Interviewer: The starting design is a nanobody against a response regulator receiver domain-containing protein from Balneolaceae.

The target sequence: MEVIMAKKIMLVEDDPLLAIVEEKLITKLGYKVVGKAQSGEEALRIISEIDPDIVIMDVQLAGDLDGIETTLQLHEKHQELPVIFLSGDDNAHVLHRAKQAGCIDFLLKPVSLGALSEPLEKAVKTLSSQTNFAA

The starting nanobody: EVQLVESGGGVVQPGRSLRLSCAASGFTISYYLMHWVRQAPGKGLEWIGNIGLLGTTKYNPSLKSLVTISRDDSTNTLYLQMNSLRAEDTAIYYCARSKPGIRLIDYWGKGTLVTVSS

Predicted complex (target, then binder):
């Protein structure tokens, strides 16, 4: 029996057609999508309930919070939860905000299987660090 | 250059309180998770707690009732308040920083020694 369990992904994407495509790509890479949300407010509620391993977060979301603002709030309660941003826009301002909020990577939409593979592997690598005391 | 300098350690009697400081330079303290960690003689590192970018604190459950972490952004300084000190709190106390979502401490202070002795 395999000891390794698929990492649990929370997908936050306000476009339901893109969410379907993104879920298929994530699943094809060997991950399990355990929750989906279309807004930052919904995401914050669901994440507290399902305890995912990694969040894939669209910068543009429904509701009052964008994905970067959502991540700032998320990290107050879930300090070690890795986030990968998706965005339709990679201008310098958006990139700066994303990096300041703390992310594993930032990807331009639409995402491909190849583009998503490395950021997800990087996120998994951070999860294996039980003690965060690198000197 | 990034620096973290702890201060406020020394010899203190059991039952007393002590506040440690960590002066940060080379970065803005509120852009990072800031941690307190201690190492008692002959023991491994013990995480005490941290403070998030928006000010939310988290604590080691075994120490939660005894410690308070705070941050003064105007002085770029992290604090650890310790109450009801016991002999087992004798340790070198370090501050450290990390980014949320990236489980890696990239800078440590040199530490400040606290000795709890009658």
């Amino acid at each position: 029996m395999e000891v390794i369990m698929a990492k649990k992904i929370m997908l936050v994407e306000d476009d339901p057609l893109l969410a379907i495509v993104e879920e298929k790509l994530i699943t094809k890479l060997g991950y399990k999508v355990v929750g989906k949300a279309q807004s930052g407010e919904e995401a914050l509620r669901i994440i507290s309930e399902i305890d995912p391993d990694i969040v894939i977060m669209d910068v543009q979301l429904a509701g009052d919070l964008d994905g970067i603002e959502t991540t700032l709030q998320l990290h107050e309660k879930h300090q070690e939860l890795p986030v990968i941003f998706l965005s339709g826009d990679d201008n310098a301002h958006v990139l700066h905000r994303a990096k300041q909020a703390g992310c594993i990577d930032f990807l331009l939409k639409p995402v491909s299987l190849g583009a998503l593979s490395e950021p997800l592997e990087k996120a998994v690598k951070t999860l294996s660090s039980q003690t965060n005391f690198a000197a | 250059e990034v620096q973290l300098v702890e201060s406020g350690g020394g010899v203190v009697q059991p039952g007393r309180s002590l506040r440690l400081s960590c002066a940060a330079s080379g970065f803005t303290i509120s852009y990072y998770l800031m941690h307190w960690v201690r190492q008692a003689p002959g023991k491994g590192l013990e995480w005490i707690g941290n403070i998030g970018l928006l000010g939310t604190t988290k604590y080691n459950p075994s120490l939660k009732s005894l410690v308070t972490i705070s941050r003064d952004d105007s002085t770029n300084t992290l604090y650890l308040q310790m109450n009801s000190l016991r002999a087992e709190d004798t340790a070198i106390y370090y501050c450290a920083r990390s980014k949320p979502g990236i489980r890696l401490i990239d800078y440590w202070g040199k530490g400040t020694l606290v000795t709890v002795s009658s």

How does it sit?

Designer: The complexes are computer models, so every structure and binding outcome here is a prediction, not a measurement. Residues are numbered sequentially along each chain, not by an antibody scheme.

The binder's CDR2 loop cradles target E76 with backbone hydrogen bonds, while binder N50 and G101 hydrogen-bond to target Q79. In CDR3, P100 rests on target H75, and R103 forms a salt bridge with target E80. Binder V37, L45, W47, I105 and W108 surround target F133.

Interviewer: The first trial combines N50L, P100T and I105Y. What happens?

Designer: The original residues meet target Q79, H75 and F133, respectively. Together the substitutions are predicted to destabilize the complex severely. No reliable pose emerges, so the blame can't be assigned, and the starting design remains the current lead.

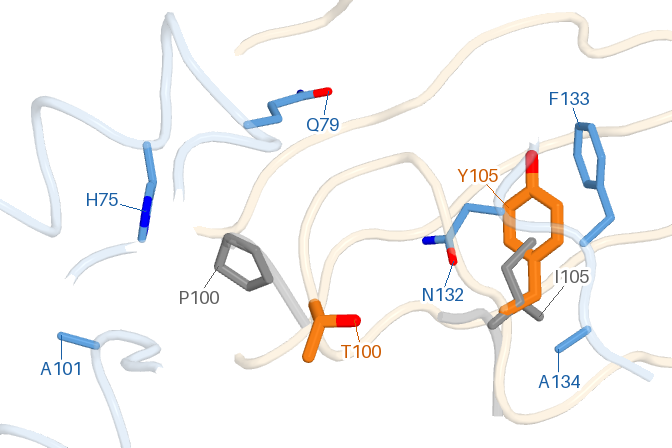
P100T and I105Y are laid onto the earlier pose near target H75 and F133, with old side chains gray, new ones orange and target residues blue. In every panel, a dashed line is a polar contact in that particular model; the discussion ignores those that don't recur across predictions.

Interviewer: What about G52A, in CDR2?

Designer: The glycine only grazes target E76 and Q79. Alanine is predicted to be beneficial, and it joins the current lead. Its methyl group sits against target E76, probably filling a small gap beside the glutamate.

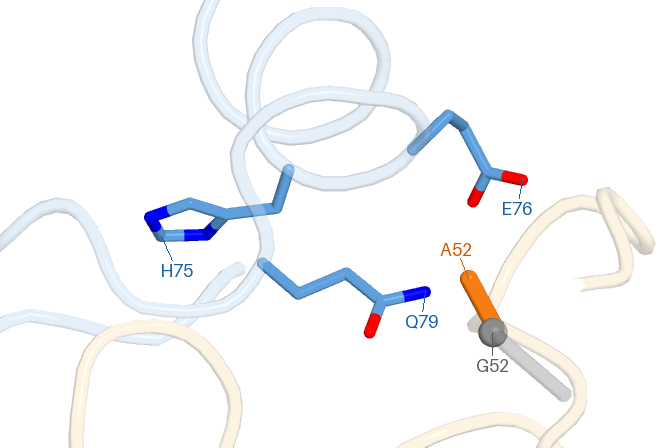
G52A is shown with target H75, E76 and Q79.

Interviewer: And L54A, in the same loop?

Designer: The leucine lies against target Q73 and E76, and its backbone bonds to that glutamate. Shortening it is expected to hurt, so leucine stays. Alanine keeps the contacts with target E76 but no longer reaches Q73, and binder G55 loses its backbone bond. The larger side chain may steady the loop against the helix.

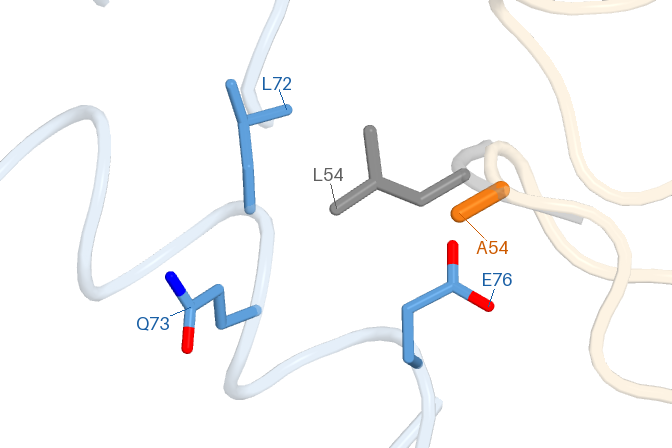
L54A is shown with target L72, Q73 and E76.

Interviewer: How does Y31S fare in CDR1?

Designer: The tyrosine leans on target Q100 and hydrogen-bonds to it. Serine is predicted to be neutral and isn't carried forward. It hardly reaches that glutamine, while binder I102 gains contact with target T126. The tyrosine's contribution may be small, or offset by that gain.

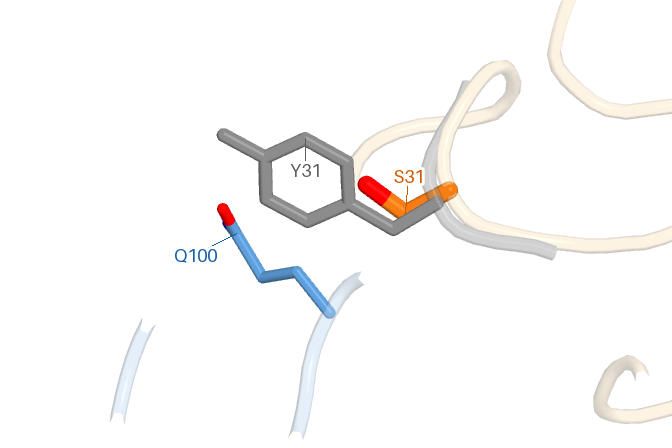
Y31S is shown beside target Q100.

Interviewer: What does L104G do in CDR3?

Designer: In the current lead, this leucine has no lasting contact with the target. The variant is predicted to bind better and takes over. Glycine only brushes target E80 and T131, and binder L45 loses contact with target F133, so the contacts don't explain the gain. Perhaps the loop settles more easily without a side chain here.

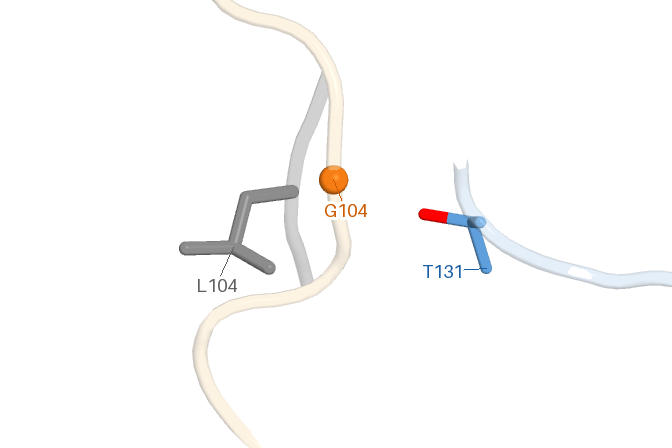
L104G is shown beside target T131.

Interviewer: Next come L33H, G55L and R103P together.

Designer: Binder L33 touches target Q79, and the G55 backbone bonds to target E76. Besides its salt bridge, R103 contacts target L127 and S129. The combination is predicted to be advantageous and becomes the current lead.

Histidine reaches both target H75 and Q79, while the new leucine only skims E76. Proline gives up the salt bridge but lies against target E80, T126 and Q130, and binder G104 gains a backbone bond to target E80. Proline may usefully stiffen CDR3, though this trial can't separate the substitutions.

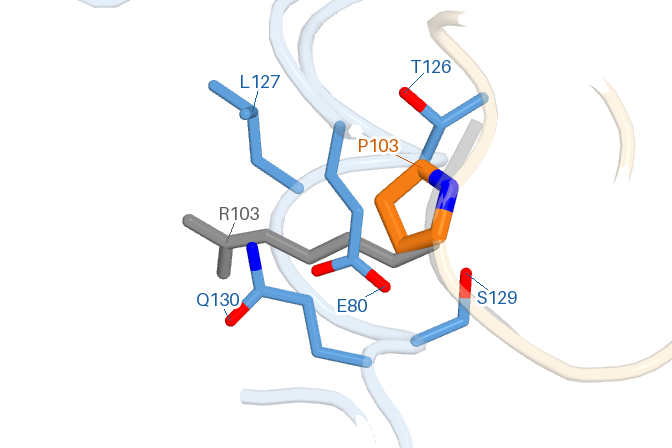
R103P is shown with target E80, T126, L127, S129 and Q130.

Interviewer: What about L54G with K99A?

Designer: Binder L54 covers target Q73 and E76, whereas binder K99, in CDR3, just brushes target Q79. The pair is predicted to be very damaging and is dropped. Glycine keeps only its backbone bond, and alanine remains marginal. Binder W47 gains contact with target A134, but binder L53 loses its bond to target E76, and binder H33 leaves target H75. A loosened CDR2 is plausible, although K99A may contribute.

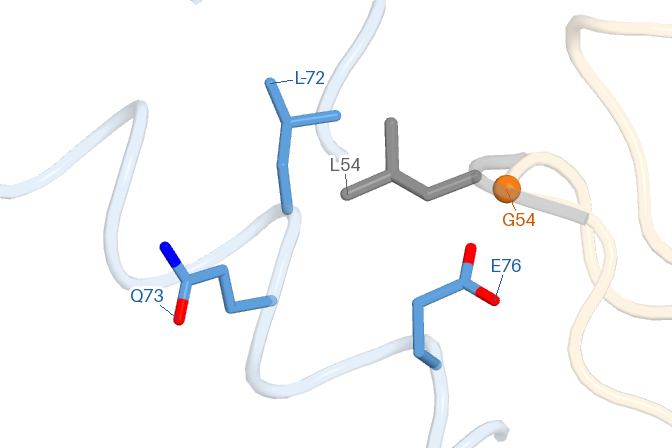
L54G is shown with target L72, Q73 and E76.

Interviewer: And if H33L restores the leucine in CDR1?

Designer: The histidine touches target H75 and Q79. Leucine is predicted to be tolerated, with no real change, so the current lead keeps histidine. Leucine touches only target Q79, and binder G104 loses its backbone bond. This suggests the earlier gain owes more to G55L, R103P or both.

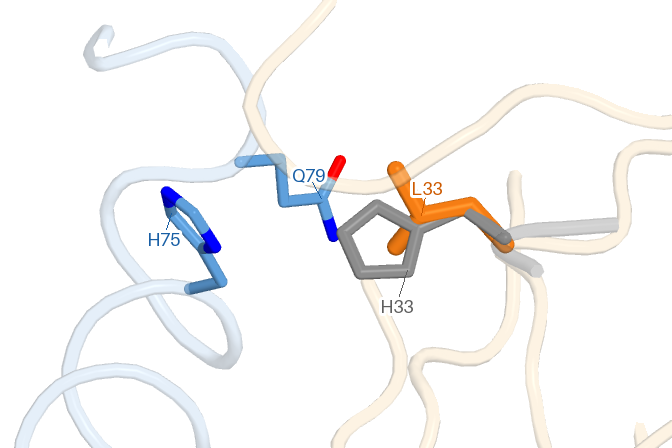
H33L is shown with target H75 and Q79.

Interviewer: Suppose H33L comes with L54A and P100Y.

Designer: That alters residues touching target Q73, H75, E76 and Q79. This variant is predicted to bind far worse and is set aside. Its placement is uncertain. Since H33L alone is neutral, suspicion falls on the shortened L54 and the bulky tyrosine.

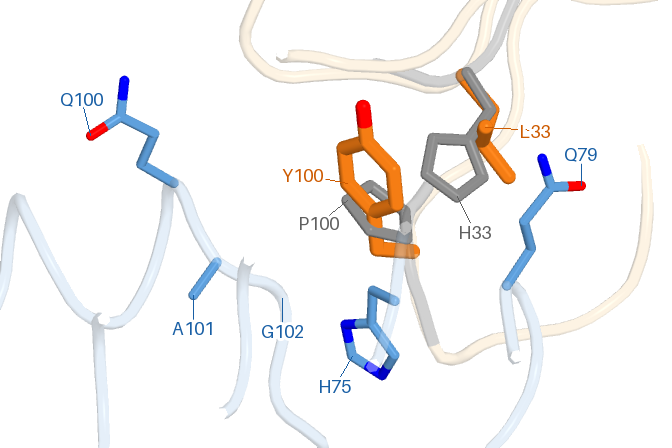
P100Y and H33L are shown with target H75, Q79 and Q100.

Interviewer: How about N50Q, L54Y and P100S?

Designer: The asparagine bonds to target Q79, the leucine meets target Q73 and E76, and the proline rests on target H75. Replacing them is expected to hurt badly, and the current lead stands. There is no dependable pose to inspect, but disturbing several neighboring contacts at once may be too much.

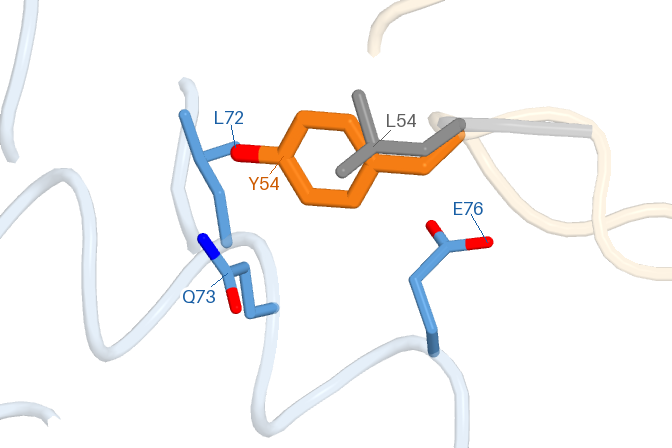
L54Y is laid onto the earlier pose beside target L72, Q73 and E76.

Interviewer: What of A52G, L54S and G104N?

Designer: Binder A52 and L54 press on target E76, and the G104 backbone bonds to target E80. The set is predicted to be strongly deleterious and isn't kept. The new contacts can't be trusted, though less nonpolar bulk in CDR2 and a side chain at binder position 104 could each cost something.

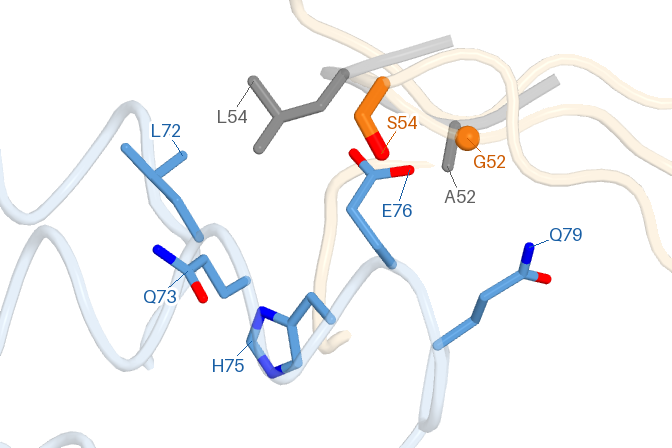
L54S and A52G are shown with target Q73, H75, E76 and Q79.

Interviewer: The next trial pairs I29F with I102L.

Designer: Binder I29, in CDR1, has no persistent target contact, and I102, in CDR3, lightly touches target Q79, E80 and I104. The pair is predicted to stabilize the complex, and both enter the current lead.

Phenylalanine likewise makes no lasting contact, and leucine adds only a glancing one with target T126. Elsewhere, binder Y31 now touches and hydrogen-bonds to target H96, the L55 backbone bonds to target E76, and binder P103 leaves target E80. The benefit may come indirectly from shifted loops, and neither substitution can claim it alone.

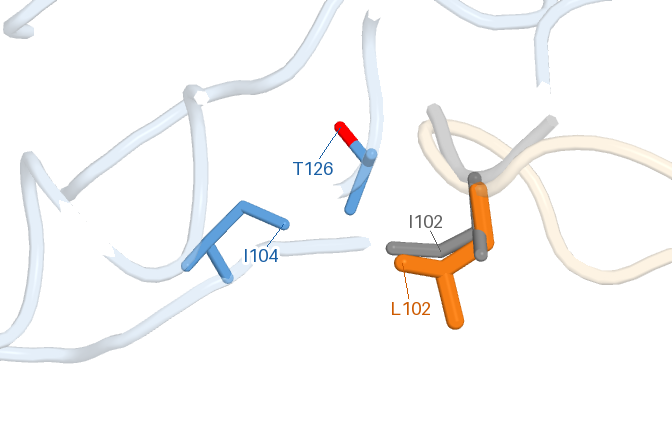
I102L is shown with target I104 and T126.

Interviewer: What does G104L do in this setting?

Designer: The glycine's backbone bonds to target E80. Restoring leucine is predicted to be highly damaging, so glycine stays. Leucine touches target S129 and binder P103 regains target E80, but the backbone bond disappears and binder H35 loses contact with target F133. The side chain probably forces CDR3 into a less suitable shape.

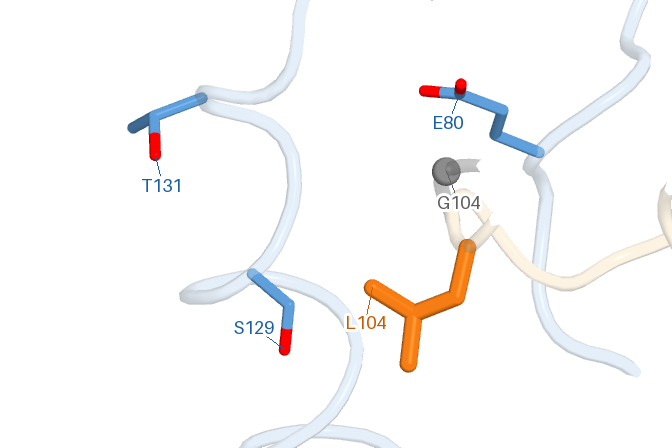
G104L is shown with target E80, S129 and T131.

Interviewer: And L54A alone, on the current lead?

Designer: The leucine still lies across target Q73 and E76. Again the alanine variant is predicted to bind worse and is left behind. Contact with target Q73 goes, along with the backbone bond from binder position 55 to target E76. The repeated pattern supports the idea that leucine braces its neighbors.

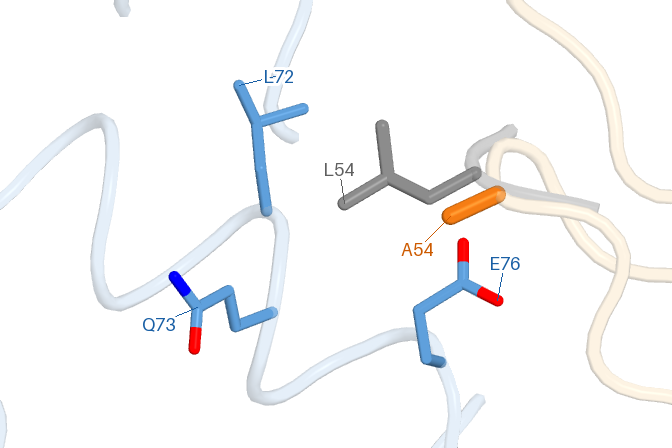
L54A is shown beside target L72, Q73 and E76.

Interviewer: What happens with G104A?

Designer: That adds just a methyl group to the glycine bonded to target E80. It is predicted to destabilize the complex greatly and isn't adopted. Alanine holds no steady contact. Binder L102 and P103 gain some packing, but L55 loses its bond to target E76, and binder K58 parts from target K77. The loop probably needs a backbone shape or tight fit that only glycine allows. The lost bond to target E80 seems an insufficient explanation, since H33L loses it without a penalty.

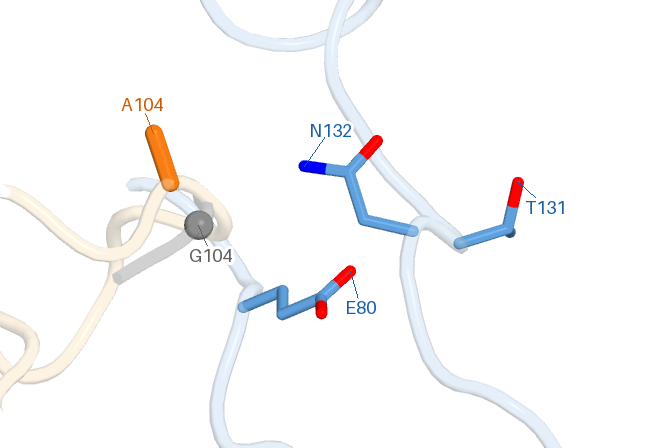
G104A is shown with target E80, T131 and N132.

Interviewer: How do A52G and P100Y fare together?

Designer: The alanine sits against target E76 and the proline against target H75. Changing both is expected to hurt a great deal, so both stay. No convincing pose results. Glycine undoes an earlier gain, and tyrosine may crowd the proline's site, but their shares are unknown.

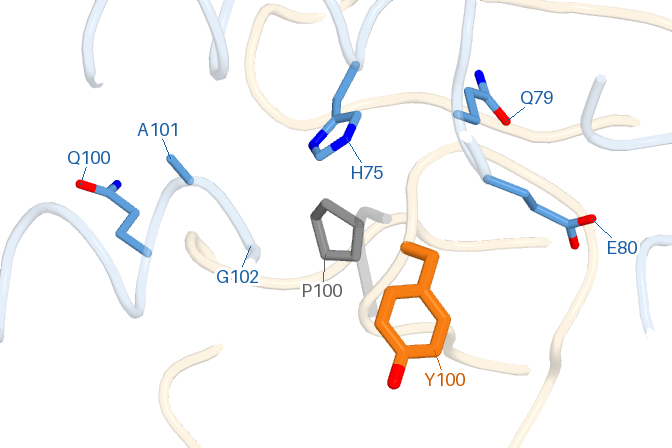
P100Y is laid onto the earlier pose near target H75, Q79 and Q100.

Interviewer: And G101Q, in CDR3?

Designer: This glycine bonds backbone to backbone with target Q79. Glutamine is predicted to be severely deleterious and is rejected. The variant can't be placed with confidence, but such a close backbone approach probably leaves little room for a side chain.

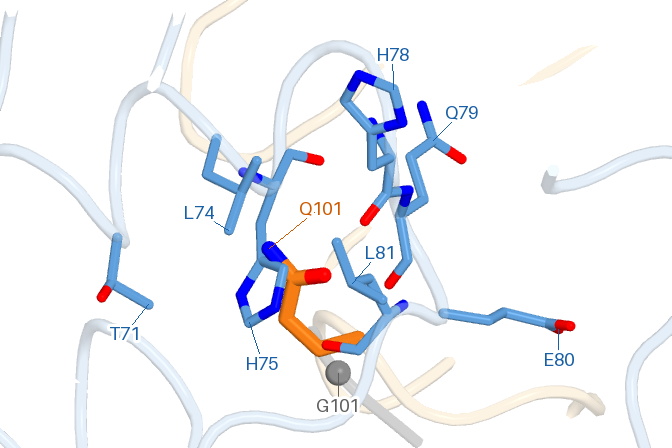
G101Q is laid onto the earlier pose near target H75, Q79, E80 and L81.

Interviewer: What about P100T by itself?

Designer: The proline's ring rests on target H75. With threonine the design is predicted to bind worse, so proline stays. Threonine hydrogen-bonds to that histidine, but binder H33 loses contact with it. The new bond apparently doesn't repay the loss of proline's packing and rigidity.

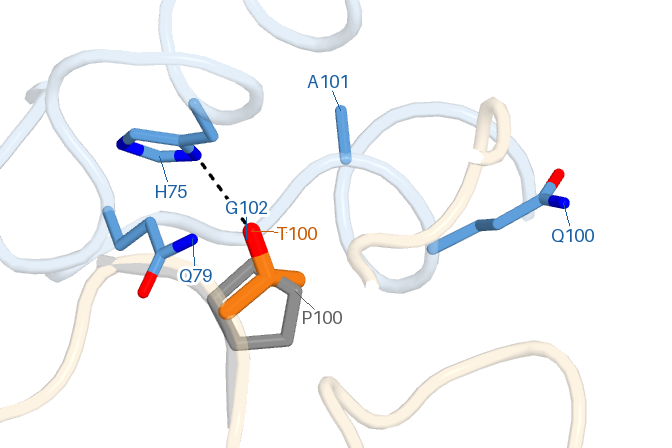
P100T is shown with target H75, Q79 and Q100.

Interviewer: Which design comes out best overall?

Designer: The one carrying I29F, L33H, G52A, G55L, I102L, R103P and L104G. It is predicted to bind far better than the start, and its interface is modeled with confidence.

Its sequence: EVQLVESGGGVVQPGRSLRLSCAASGFTFSYYHMHWVRQAPGKGLEWIGNIALLLTTKYNPSLKSLVTISRDDSTNTLYLQMNSLRAEDTAIYYCARSKPGLPGIDYWGKGTLVTVSS

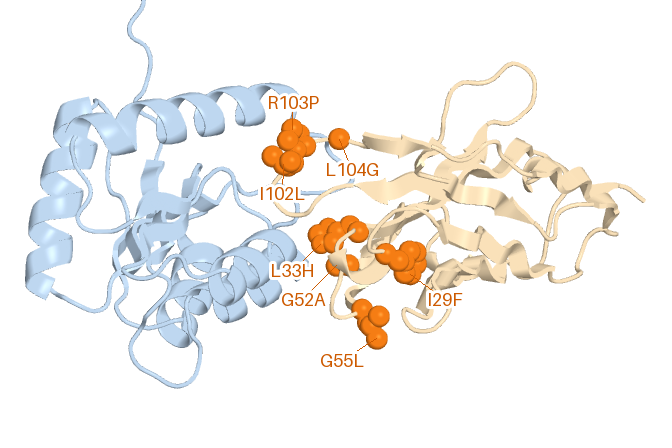
The whole final complex is shown with the target pale blue, the binder pale orange and the side chains that differ from the start as orange spheres.

Interviewer: So what does this target want from a binder?

Designer: The predictions favor a CDR2 whose backbone, from binder positions 53 to 56, hydrogen-bonds to target E76, supported by a small alanine at 52 and a leucine at 54 that reaches target Q73. In CDR3 they favor proline at 100 against target H75, glycine at 101 against the backbone of target Q79, and glycine at 104 beside target E80.

The best design also keeps polar N50 on target Q79 and gathers binder H35, W47 and I105 around target F133, though no trial tests those residues singly. Binder positions 31 and 33 look more forgiving, and a salt bridge from 103 appears dispensable, at least alongside the accompanying substitutions.

The predictions argue against trimming binder L54, replacing P100, or putting side chains on G101 or G104. Close packing and loop shape seem to matter more here than an added hydrogen bond.